Side-chain replacements in a nanobody against NrdR

The target was the bacterial transcriptional repressor NrdR.

Target sequence: MNCPVVKKDGRREPFDRGKILAGLKKACEKRPVSMERLEEVVGEIEASLQDRTEKEIPSSEVGEAIMRKLHDLDPVAYVRFASVYREFKDVNQFMDELKGFLTEKKKE

Starting nanobody, numbered sequentially along the chain: EVQLQASGGGLVQAGGSLRLSCAASRSISDLIVIGWYRQAPGKQRELVASIFKGGSTNYPDSVKGRFAISRDNAENTVYLQMNSLKPEDTAVYYCNTLDSKLEDFWGQGTQVTVSS

Backbone model:
Amino acid sequence: MNCPVVKKDGRREPFDRGKILAGLKKACEKRPVSMERLEEVVGEIEASLQDRTEKEIPSSEVGEAIMRKLHDLDPVAYVRFASVYREFKDVNQFMDELKGFLTEKKKE
Amino acid sequence: EVQLQASGGGLVQAGGSLRLSCAASRSISDLIVIGWYRQAPGKQRELVASIFKGGSTNYPDSVKGRFAISRDNAENTVYLQMNSLKPEDTAVYYCNTLDSKLEDFWGQGTQVTVSS
């Protein structure tokens, strides 16, 4: 995949499949999710982003694609990933943000 | 430091129903997410239902429409209502939770056996 990822501050970095897999492995540490399944999920995310005609991928889209997959894979892994991805200081703030994300996913 | 106890398993004929209970040693209103998992012999443990603190639920396609997770904060218990049971639902069922410190805890399992 040659499409760069654009961060919130406008900086660009190359799409890094290995970084996604590493994050998934960390979130799924000690969870009943096989390495084979994680590799499949990375491929599904990559394929969904490759279908775009746009030259750039917002980093928020990558993060949200990961969270949508984790939500279906394992809810504990999902929360662990979201906590690192969003850098929460407060459990209540974290839960409020999860409610917003979960409500948006439910509409789909 | 959350102790979970799953119960309500048993033998049931195909097409039947069971309700599993997961009782917690502390208030379930403080838990971020509670999930039901199952493990059949020779298979990997798999998620069958989850409920988040905010009330949202999720199910894999294999059980969607047949299983319903719910919580009762007054009884400090999460339930799994299993309807239209099939022999392939035979497994040990476990509940699992994540607390506010992001530590997960498993309960003891309860056996569900669905005969044809």

All structures and binding effects described here were inferred by computation, not observed in experiments.

Trial 1 applied K53I + N58S to CDR2 of the starting nanobody. Lys53 had only grazed target Asn92 and Met95, and Asn58 had rested against target His71. The predicted effect was positive, and the variant became the template, the running best on which subsequent replacements were made. Ile53 lay lightly against Met95, while Ser58 formed a hydrogen bond to target Asp72. Either this bond or the removal of a charge beside a nonpolar side chain may have helped.

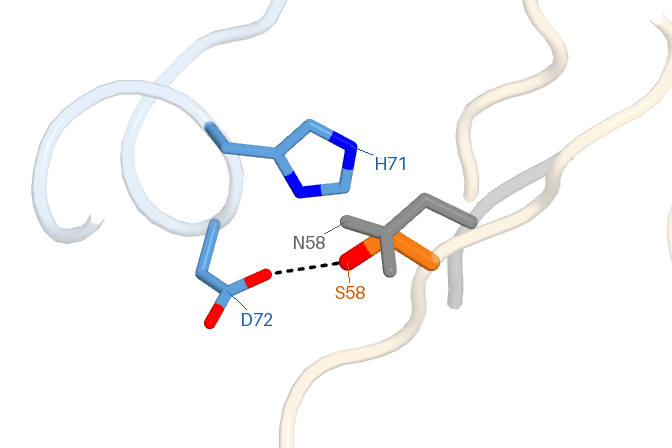
N58S is shown with target His71 and Asp72; in close-ups the old side chain is gray, the new one orange and target residues blue. These views use one predicted model apiece and draw its polar contacts as dashes; the text follows the consensus of the predictions, so the two can differ.

In trial 2, D104Y replaced the CDR3 aspartate that formed salt bridges with target Arg31 and Arg80. The predicted effect was strongly negative, and the template was kept. The variant could not be placed reliably on the target. A bulky, neutral ring presumably could not substitute for a compact carboxylate paired with these arginines.

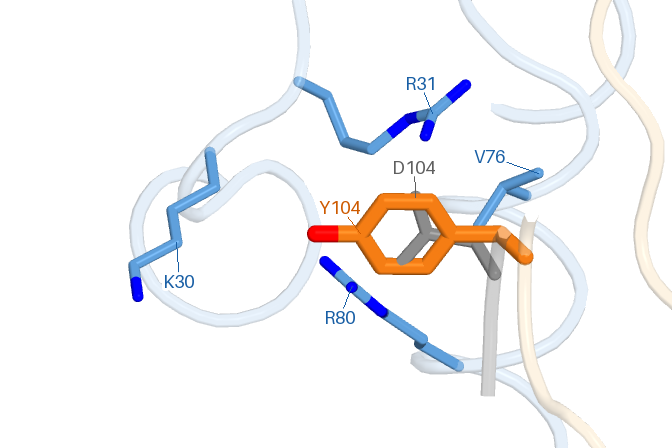
D104Y is shown with target Lys30, Arg31, Val76 and Arg80.

Trial 3 combined F52L + D104A. Phe52 in CDR2 had lain against target His71, Pro75, Tyr78 and Val79, and Asp104 had paired with the arginines. With a strongly negative predicted effect, the pair was discarded. No dependable binding geometry emerged. Loss of the negative charge would fit trial 2, although loss of the aromatic ring could also have contributed.

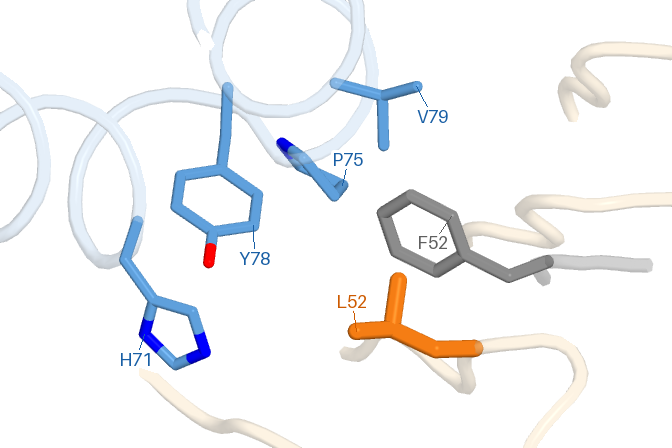
F52L is shown with target His71, Pro75, Tyr78 and Val79.

Trial 4 tested S50Y + N96R. Ser50 in CDR2 had sat against target Pro75, and Asn96 in CDR3 had been hydrogen-bonded to target Arg31. The predicted effect was again strongly negative, leaving the template in place. The modelled arrangement was too uncertain to assign contacts. Tyrosine may have crowded Pro75, and the new arginine may have repelled Arg31.

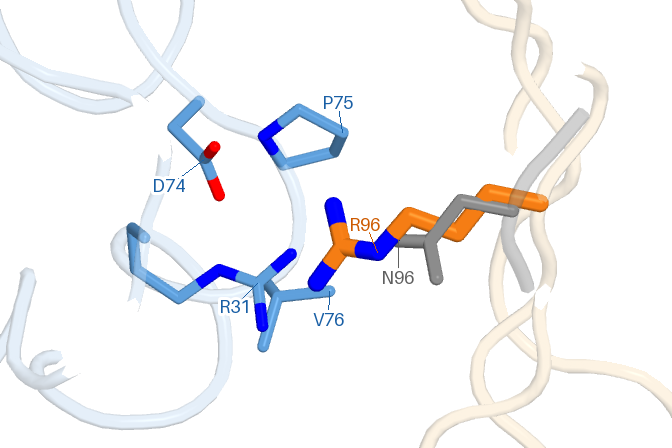
N96R is shown with target Arg31, Asp74, Pro75 and Val76.

Trial 5 made the single replacement L98M in CDR3, where the leucine had contacted target Val76 and Val79. Its predicted effect was positive, and it entered the template. Met98 touched the same valines. Elsewhere, binder Ser56 gained a hydrogen bond to target His71, and binder Asp104 came against Val76. The flexible, unbranched methionine may have preserved the hydrophobic contact while letting the surrounding interface settle more closely.

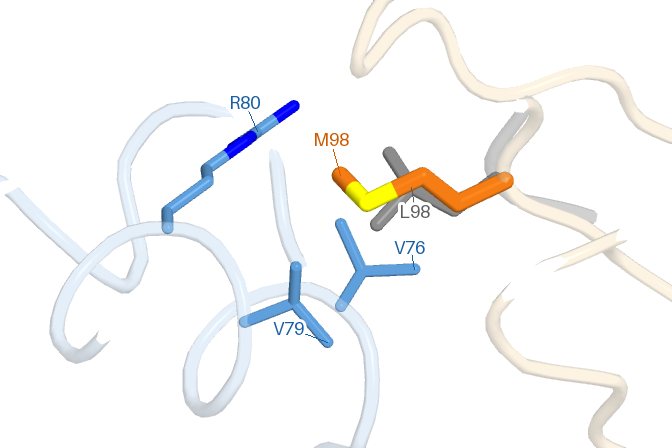
L98M is shown with target Val76, Val79 and Arg80.

In trial 6, S50L changed the binder serine adjoining target Pro75. This had a strongly negative predicted effect and was not retained. No reliable model of the complex was obtained. Although leucine suits a proline surface chemically, this result and trial 4 suggested that there was room here only for a small side chain.

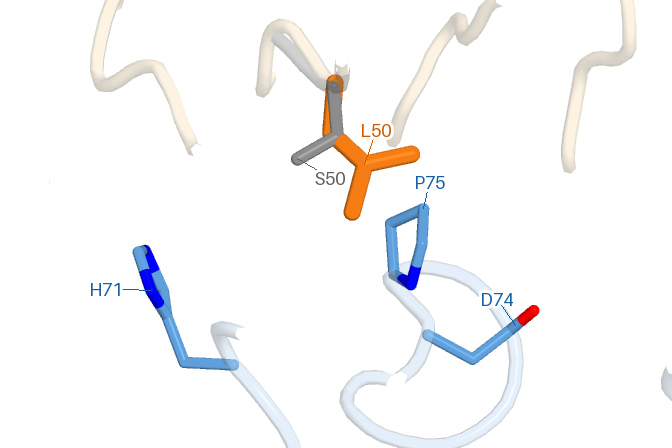
S50L, laid onto the earlier design's pose, is shown with target His71, Asp74 and Pro75.

Trial 7 introduced G55S in CDR2, at a glycine in marginal contact with target Lys106. The predicted effect was essentially neutral, so the template kept glycine. Ser55 made no persistent contact with the target, consistent with a peripheral position where a small polar group added little.

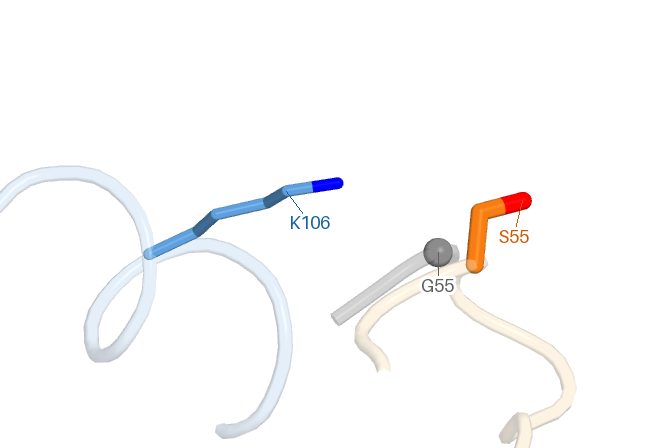
G55S is shown with target Lys106.

Trial 8 paired G54D + M98E. Gly54 in CDR2 had brushed target Leu102 and Thr103, while binder Met98 had covered target Val76 and Val79. A strongly negative effect was predicted, and neither replacement was kept. The binder's position on the target became uncertain. Burying a carboxylate against valines would be costly, but aspartate may also have disturbed a turn that relied on glycine's flexibility.

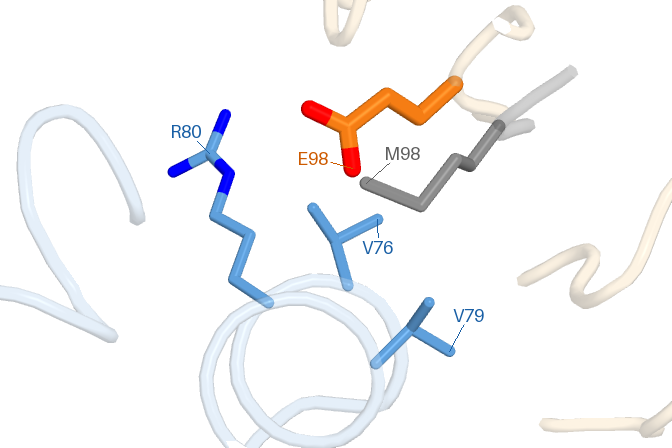
M98E, laid onto the earlier design's pose, is shown with target Val76, Val79 and Arg80.

Trial 9 examined I32Y + S56H. Ile32 in CDR1 had touched target Val79 and Met95, and Ser56 in CDR2 had been hydrogen-bonded to target His71. The predicted effect was positive, and both replacements were carried into the template. Tyr32 spread across target Val79, Phe88, Asp90, Val91 and Phe94. His56 kept the hydrogen bond and also lay against target His71, Leu98 and Leu102. Binder Phe52 shifted from target Leu102 to Phe94 and Leu98, binder Ile53 exchanged target Lys99 for Val91, and binder Ser58 lost its bond to Asp72. The new rings probably covered more of this largely hydrophobic helical surface, although their separate contributions were not resolved.

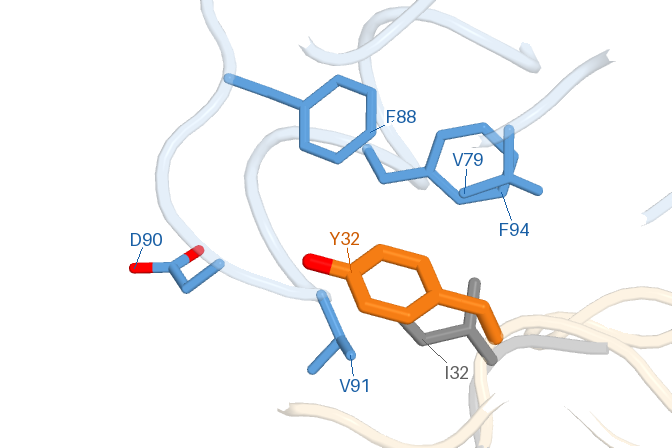
I32Y is shown with target Val79, Phe88, Asp90, Val91 and Phe94, with the old binder laid onto the new pose.

Trial 10 introduced F52Y + L102K. Binder Phe52 had contacted target His71, Pro75, Tyr78, Phe94 and Leu98, whereas binder Leu102 in CDR3 had only skimmed target Val79, Ser83 and Phe88. The predicted effect was negligible, and the template stood. Tyr52 kept the phenylalanine's partners, and Lys102 reached Ser83 and Phe88, hydrogen-bonding to the latter's backbone. Binder Tyr32 gained a bond to the backbone of target Val91. These gains may have been offset as binder Val33 and Met98 lost contact with target Val76 and Arg80, respectively.

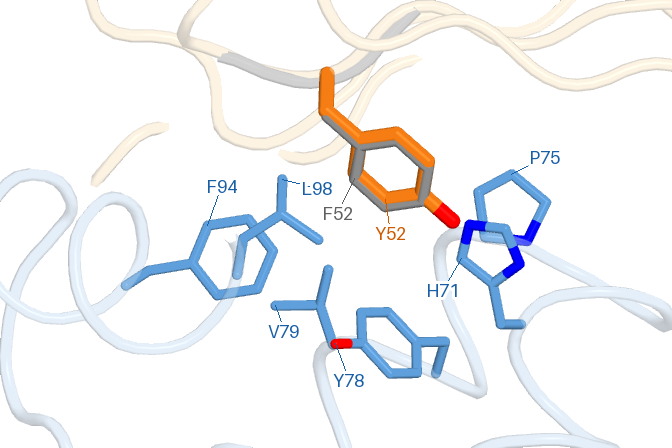
F52Y is shown with target His71, Pro75, Tyr78, Val79, Phe94 and Leu98.

Trial 11 tested L31F + F52Y. Leu31 in CDR1 had no lasting target contact, and Phe52 had occupied the patch around target Pro75 and Phe94. Here the predicted effect was strongly negative, and the pair was dropped. Phe31 also stayed clear of the target, while Tyr52 traded target Phe94 and Leu98 for Val79 and Leu102. Binder Tyr32 lost target Phe88 and Asp90, and binder Ile53 lost Val91. Since Tyr52 had been tolerated in trial 10, Phe31 may have altered CDR1 indirectly, though neither replacement was tested alone.

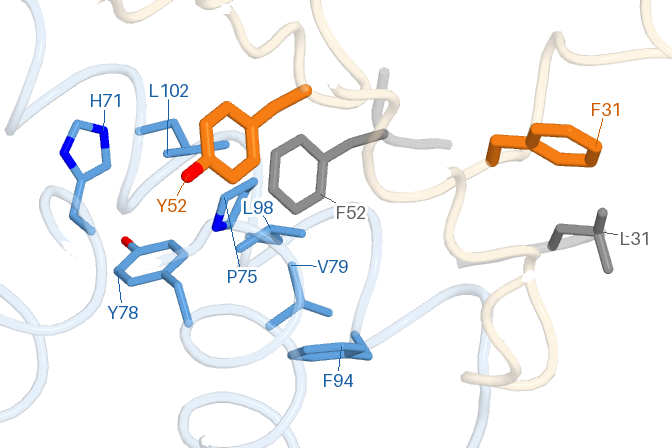
L31F + F52Y is shown with target His71, Pro75, Tyr78, Val79, Phe94, Leu98 and Leu102.

In trial 12, F52L + H56N replaced the CDR2 rings that shared target His71 and Leu98. The template was retained, as the predicted effect was strongly negative. Leu52 made only glancing contact with target His71 and Pro75, Asn56 had no stable partner, and binder Tyr32 withdrew from target Val79, Phe88 and Asp90. The smaller side chains apparently could not span the surface that the rings had covered.

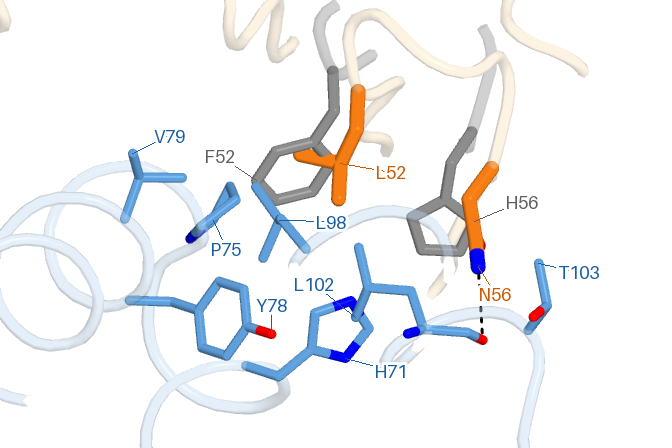
F52L + H56N is shown with target His71, Pro75, Tyr78, Val79, Leu98, Leu102 and Thr103.

Trial 13 applied Y32I + M98N. Binder Tyr32 had extended from target Val79 to Phe88, Asp90, Val91 and Phe94, and binder Met98 had touched Val76, Val79 and Arg80. The pair had a strongly negative predicted effect and was set aside. Ile32 reached only Val79 and Phe94, and Asn98 only the valines. Binder Phe52 and Ile53 both lost Phe94, despite gains elsewhere, including a hydrogen bond from the binder's Glu103 backbone to target Arg31. Reduced hydrophobic coverage and a polar amide against the valines were both plausible causes.

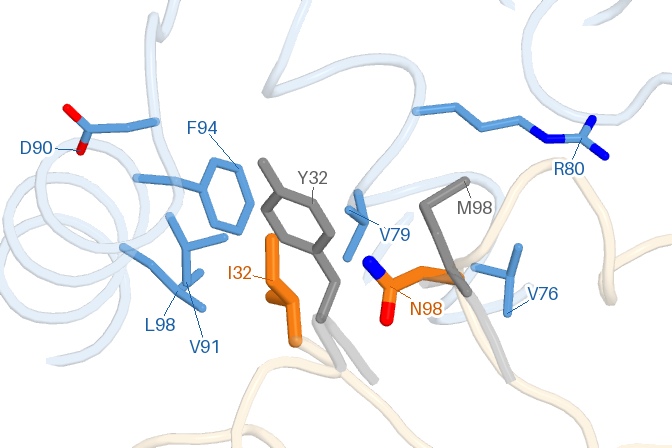
Y32I + M98N is shown with target Val76, Val79, Arg80, Asp90, Val91, Phe94 and Leu98.

Trial 14 altered CDR3 with L102K + E103R. Binder Leu102 had lightly touched target Val79, Ser83 and Phe88, and Glu103 had no regular partner. The predicted effect was negative, and the template was unchanged. Lys102 lay against Ser83 and Phe88 without the hydrogen bond of trial 10, and Arg103 found no steady contact. Binder Tyr32 lost target Asp90, and binder His56 lost target Leu98. Lys102 had been tolerated earlier, so the further positive charge near a site containing target Arg31 and Arg80 may have been unfavorable.

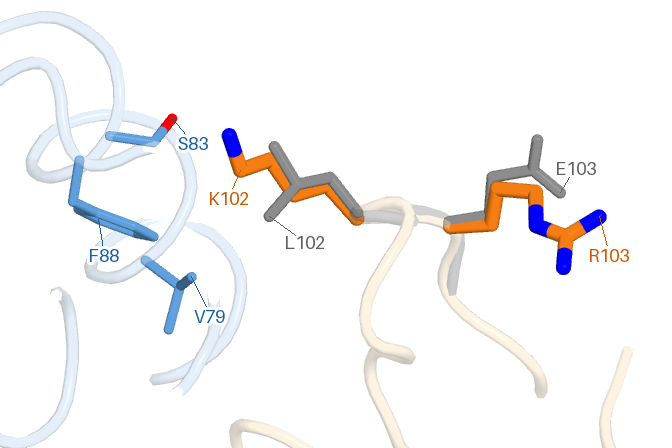
L102K + E103R is shown with target Val79, Ser83 and Phe88.

Trial 15 combined Y32F + S58L. Binder Tyr32 had covered the patch around target Phe88 and Phe94, while Ser58 by then only bordered target His71 and Asp72. The effect was predicted to be strongly negative, and the variant was not adopted. Phe32 retained the tyrosine's partners, and Leu58 pressed against His71 and Asp72. Binder Leu102 gained target Ser83, and binder His56 lost target Leu98. These modest changes did not explain so large an effect; the missing hydroxyl or a nonpolar group beside Asp72 may have mattered.

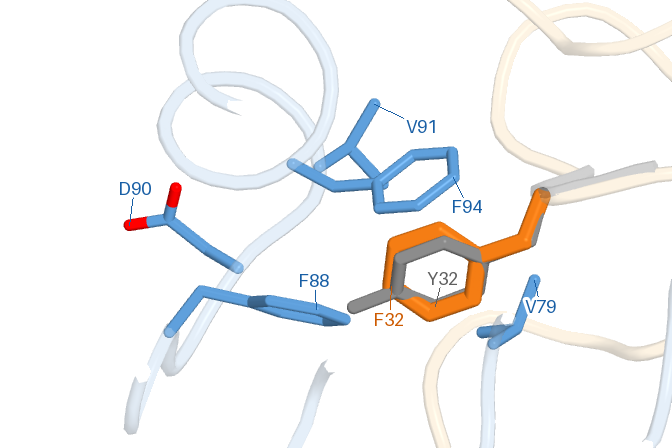
Y32F is shown with target Val79, Phe88, Asp90, Val91 and Phe94.

Trial 16 tested V33L + I53F. Val33 in CDR1 had contacted target Pro75 and Val76, and Ile53 had settled against target Val91, Phe94 and Met95. A strongly negative predicted effect left the template as it was. Leu33 added target Val79, but Phe53 left the isoleucine's patch for target Leu102. Binder Tyr32 moved from target Val79, Phe88 and Asp90 to Met95. The extra bulk at either position may have pushed the binder out of register.

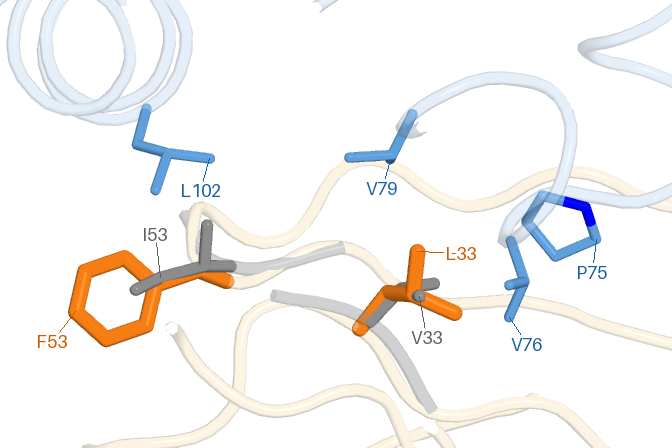
V33L + I53F is shown with target Pro75, Val76, Val79 and Leu102, with the old binder laid onto the new pose.

Trial 17 introduced Y32A + F52Y, at binder rings that had both touched target Phe94, with Tyr32 extending toward Phe88 and Phe52 toward His71. The predicted effect was strongly negative, so neither was carried forward. Ala32 touched only target Val79 and Met95, and Tyr52 shifted as in trial 11. Binder Ile53 lost target Val91 and Phe94, and binder His56 lost target Leu98, although CDR3 gained contacts with the target arginines. Removal of the ring at position 32 was the likelier cause, given trial 10, but was not isolated.

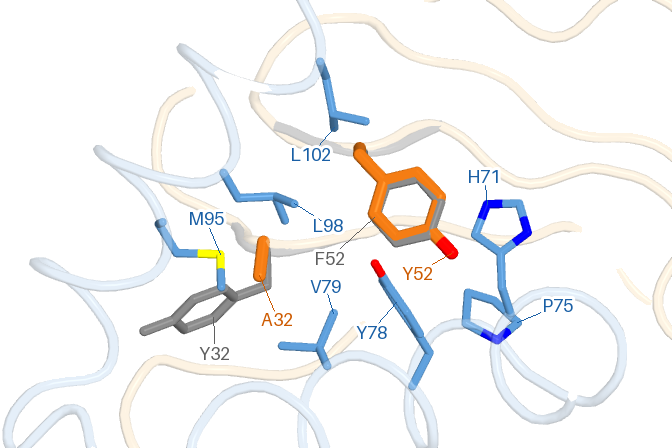
Y32A + F52Y is shown with target His71, Pro75, Tyr78, Val79, Met95, Leu98 and Leu102, with the old binder laid onto the new pose.

In trial 18, D30F + H56Q replaced a CDR1 aspartate at the fringe of target Val91 and the histidine that had hydrogen-bonded to target His71 and touched target Leu98 and Leu102. The predicted effect was strongly negative, and the template was kept. Phe30 made no sustained contact. Gln56 touched target His71, Leu102 and Lys105 but lacked the hydrogen bond, and binder Tyr32 lost target Phe88, Asp90 and Val91 while gaining Met95. As in trial 12, an amide may have substituted poorly for the imidazole, though Phe30 could also have disturbed CDR1.

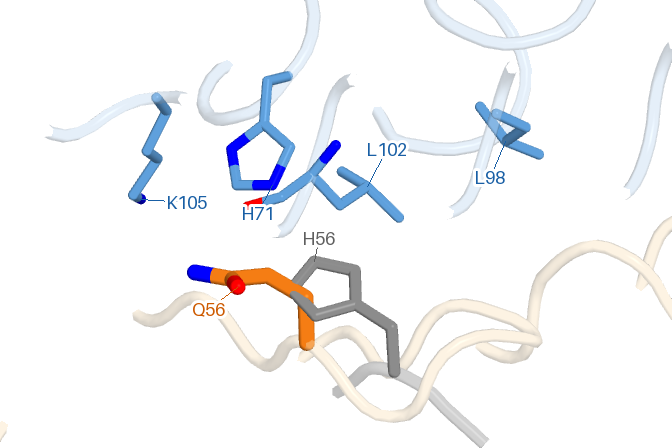
H56Q is shown with target His71, Leu98, Leu102 and Lys105.

The best design overall came from trial 9 and carried I32Y + K53I + S56H + N58S + L98M. Its interface was modelled with confidence, and its predicted binding was far better than that of the starting nanobody.

Final sequence: EVQLQASGGGLVQAGGSLRLSCAASRSISDLYVIGWYRQAPGKQRELVASIFIGGHTSYPDSVKGRFAISRDNAENTVYLQMNSLKPEDTAVYYCNTMDSKLEDFWGQGTQVTVSS

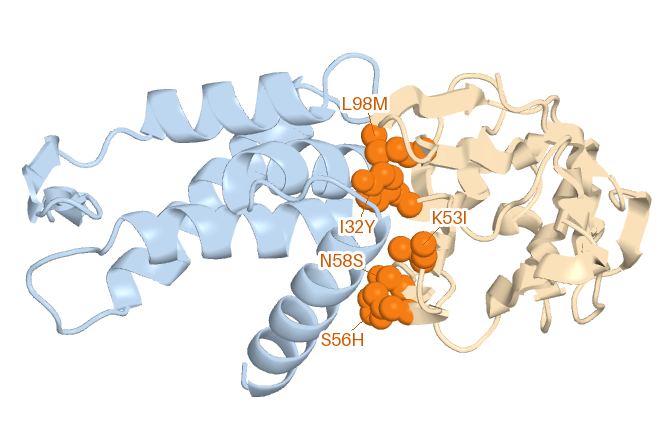
The final complex is shown with the target in pale blue, the binder in pale orange and side chains differing from the start as orange spheres.

The predictions favored a binder that covered the target's hydrophobic helical face and complemented the arginines beside it. On that face, the preferred binder residues were tyrosine at 32 against target Phe88, Val91 and Phe94, an aromatic ring at 52 against Pro75, Tyr78 and Phe94, isoleucine at 53 against Val91 and Met95, and histidine at 56 hydrogen-bonded to His71. Flexible, nonpolar methionine at 98 suited target Val76 and Val79, while small side chains at 33 and 50 fitted against Pro75. Binder Asp104 supplied the negative charge for target Arg31 and Arg80, and binder Asn96 a neutral hydrogen bond to Arg31. The framework, which was not varied, contributed Tyr37 hydrogen bonds to target Arg31 and Asp74, Arg45 and Trp106 against target Pro32, and Leu47 against Pro75.

Single replacements argued most directly against enlarging binder Ser50 or replacing Asp104. With less certainty, because they were made in pairs, the predictions also disfavored removing the rings at binder positions 32, 52 and 56, placing polar groups at 98, adding positive charge at 96 or 103, and adding bulk at 30, 31, 33, 53, 54 or 58.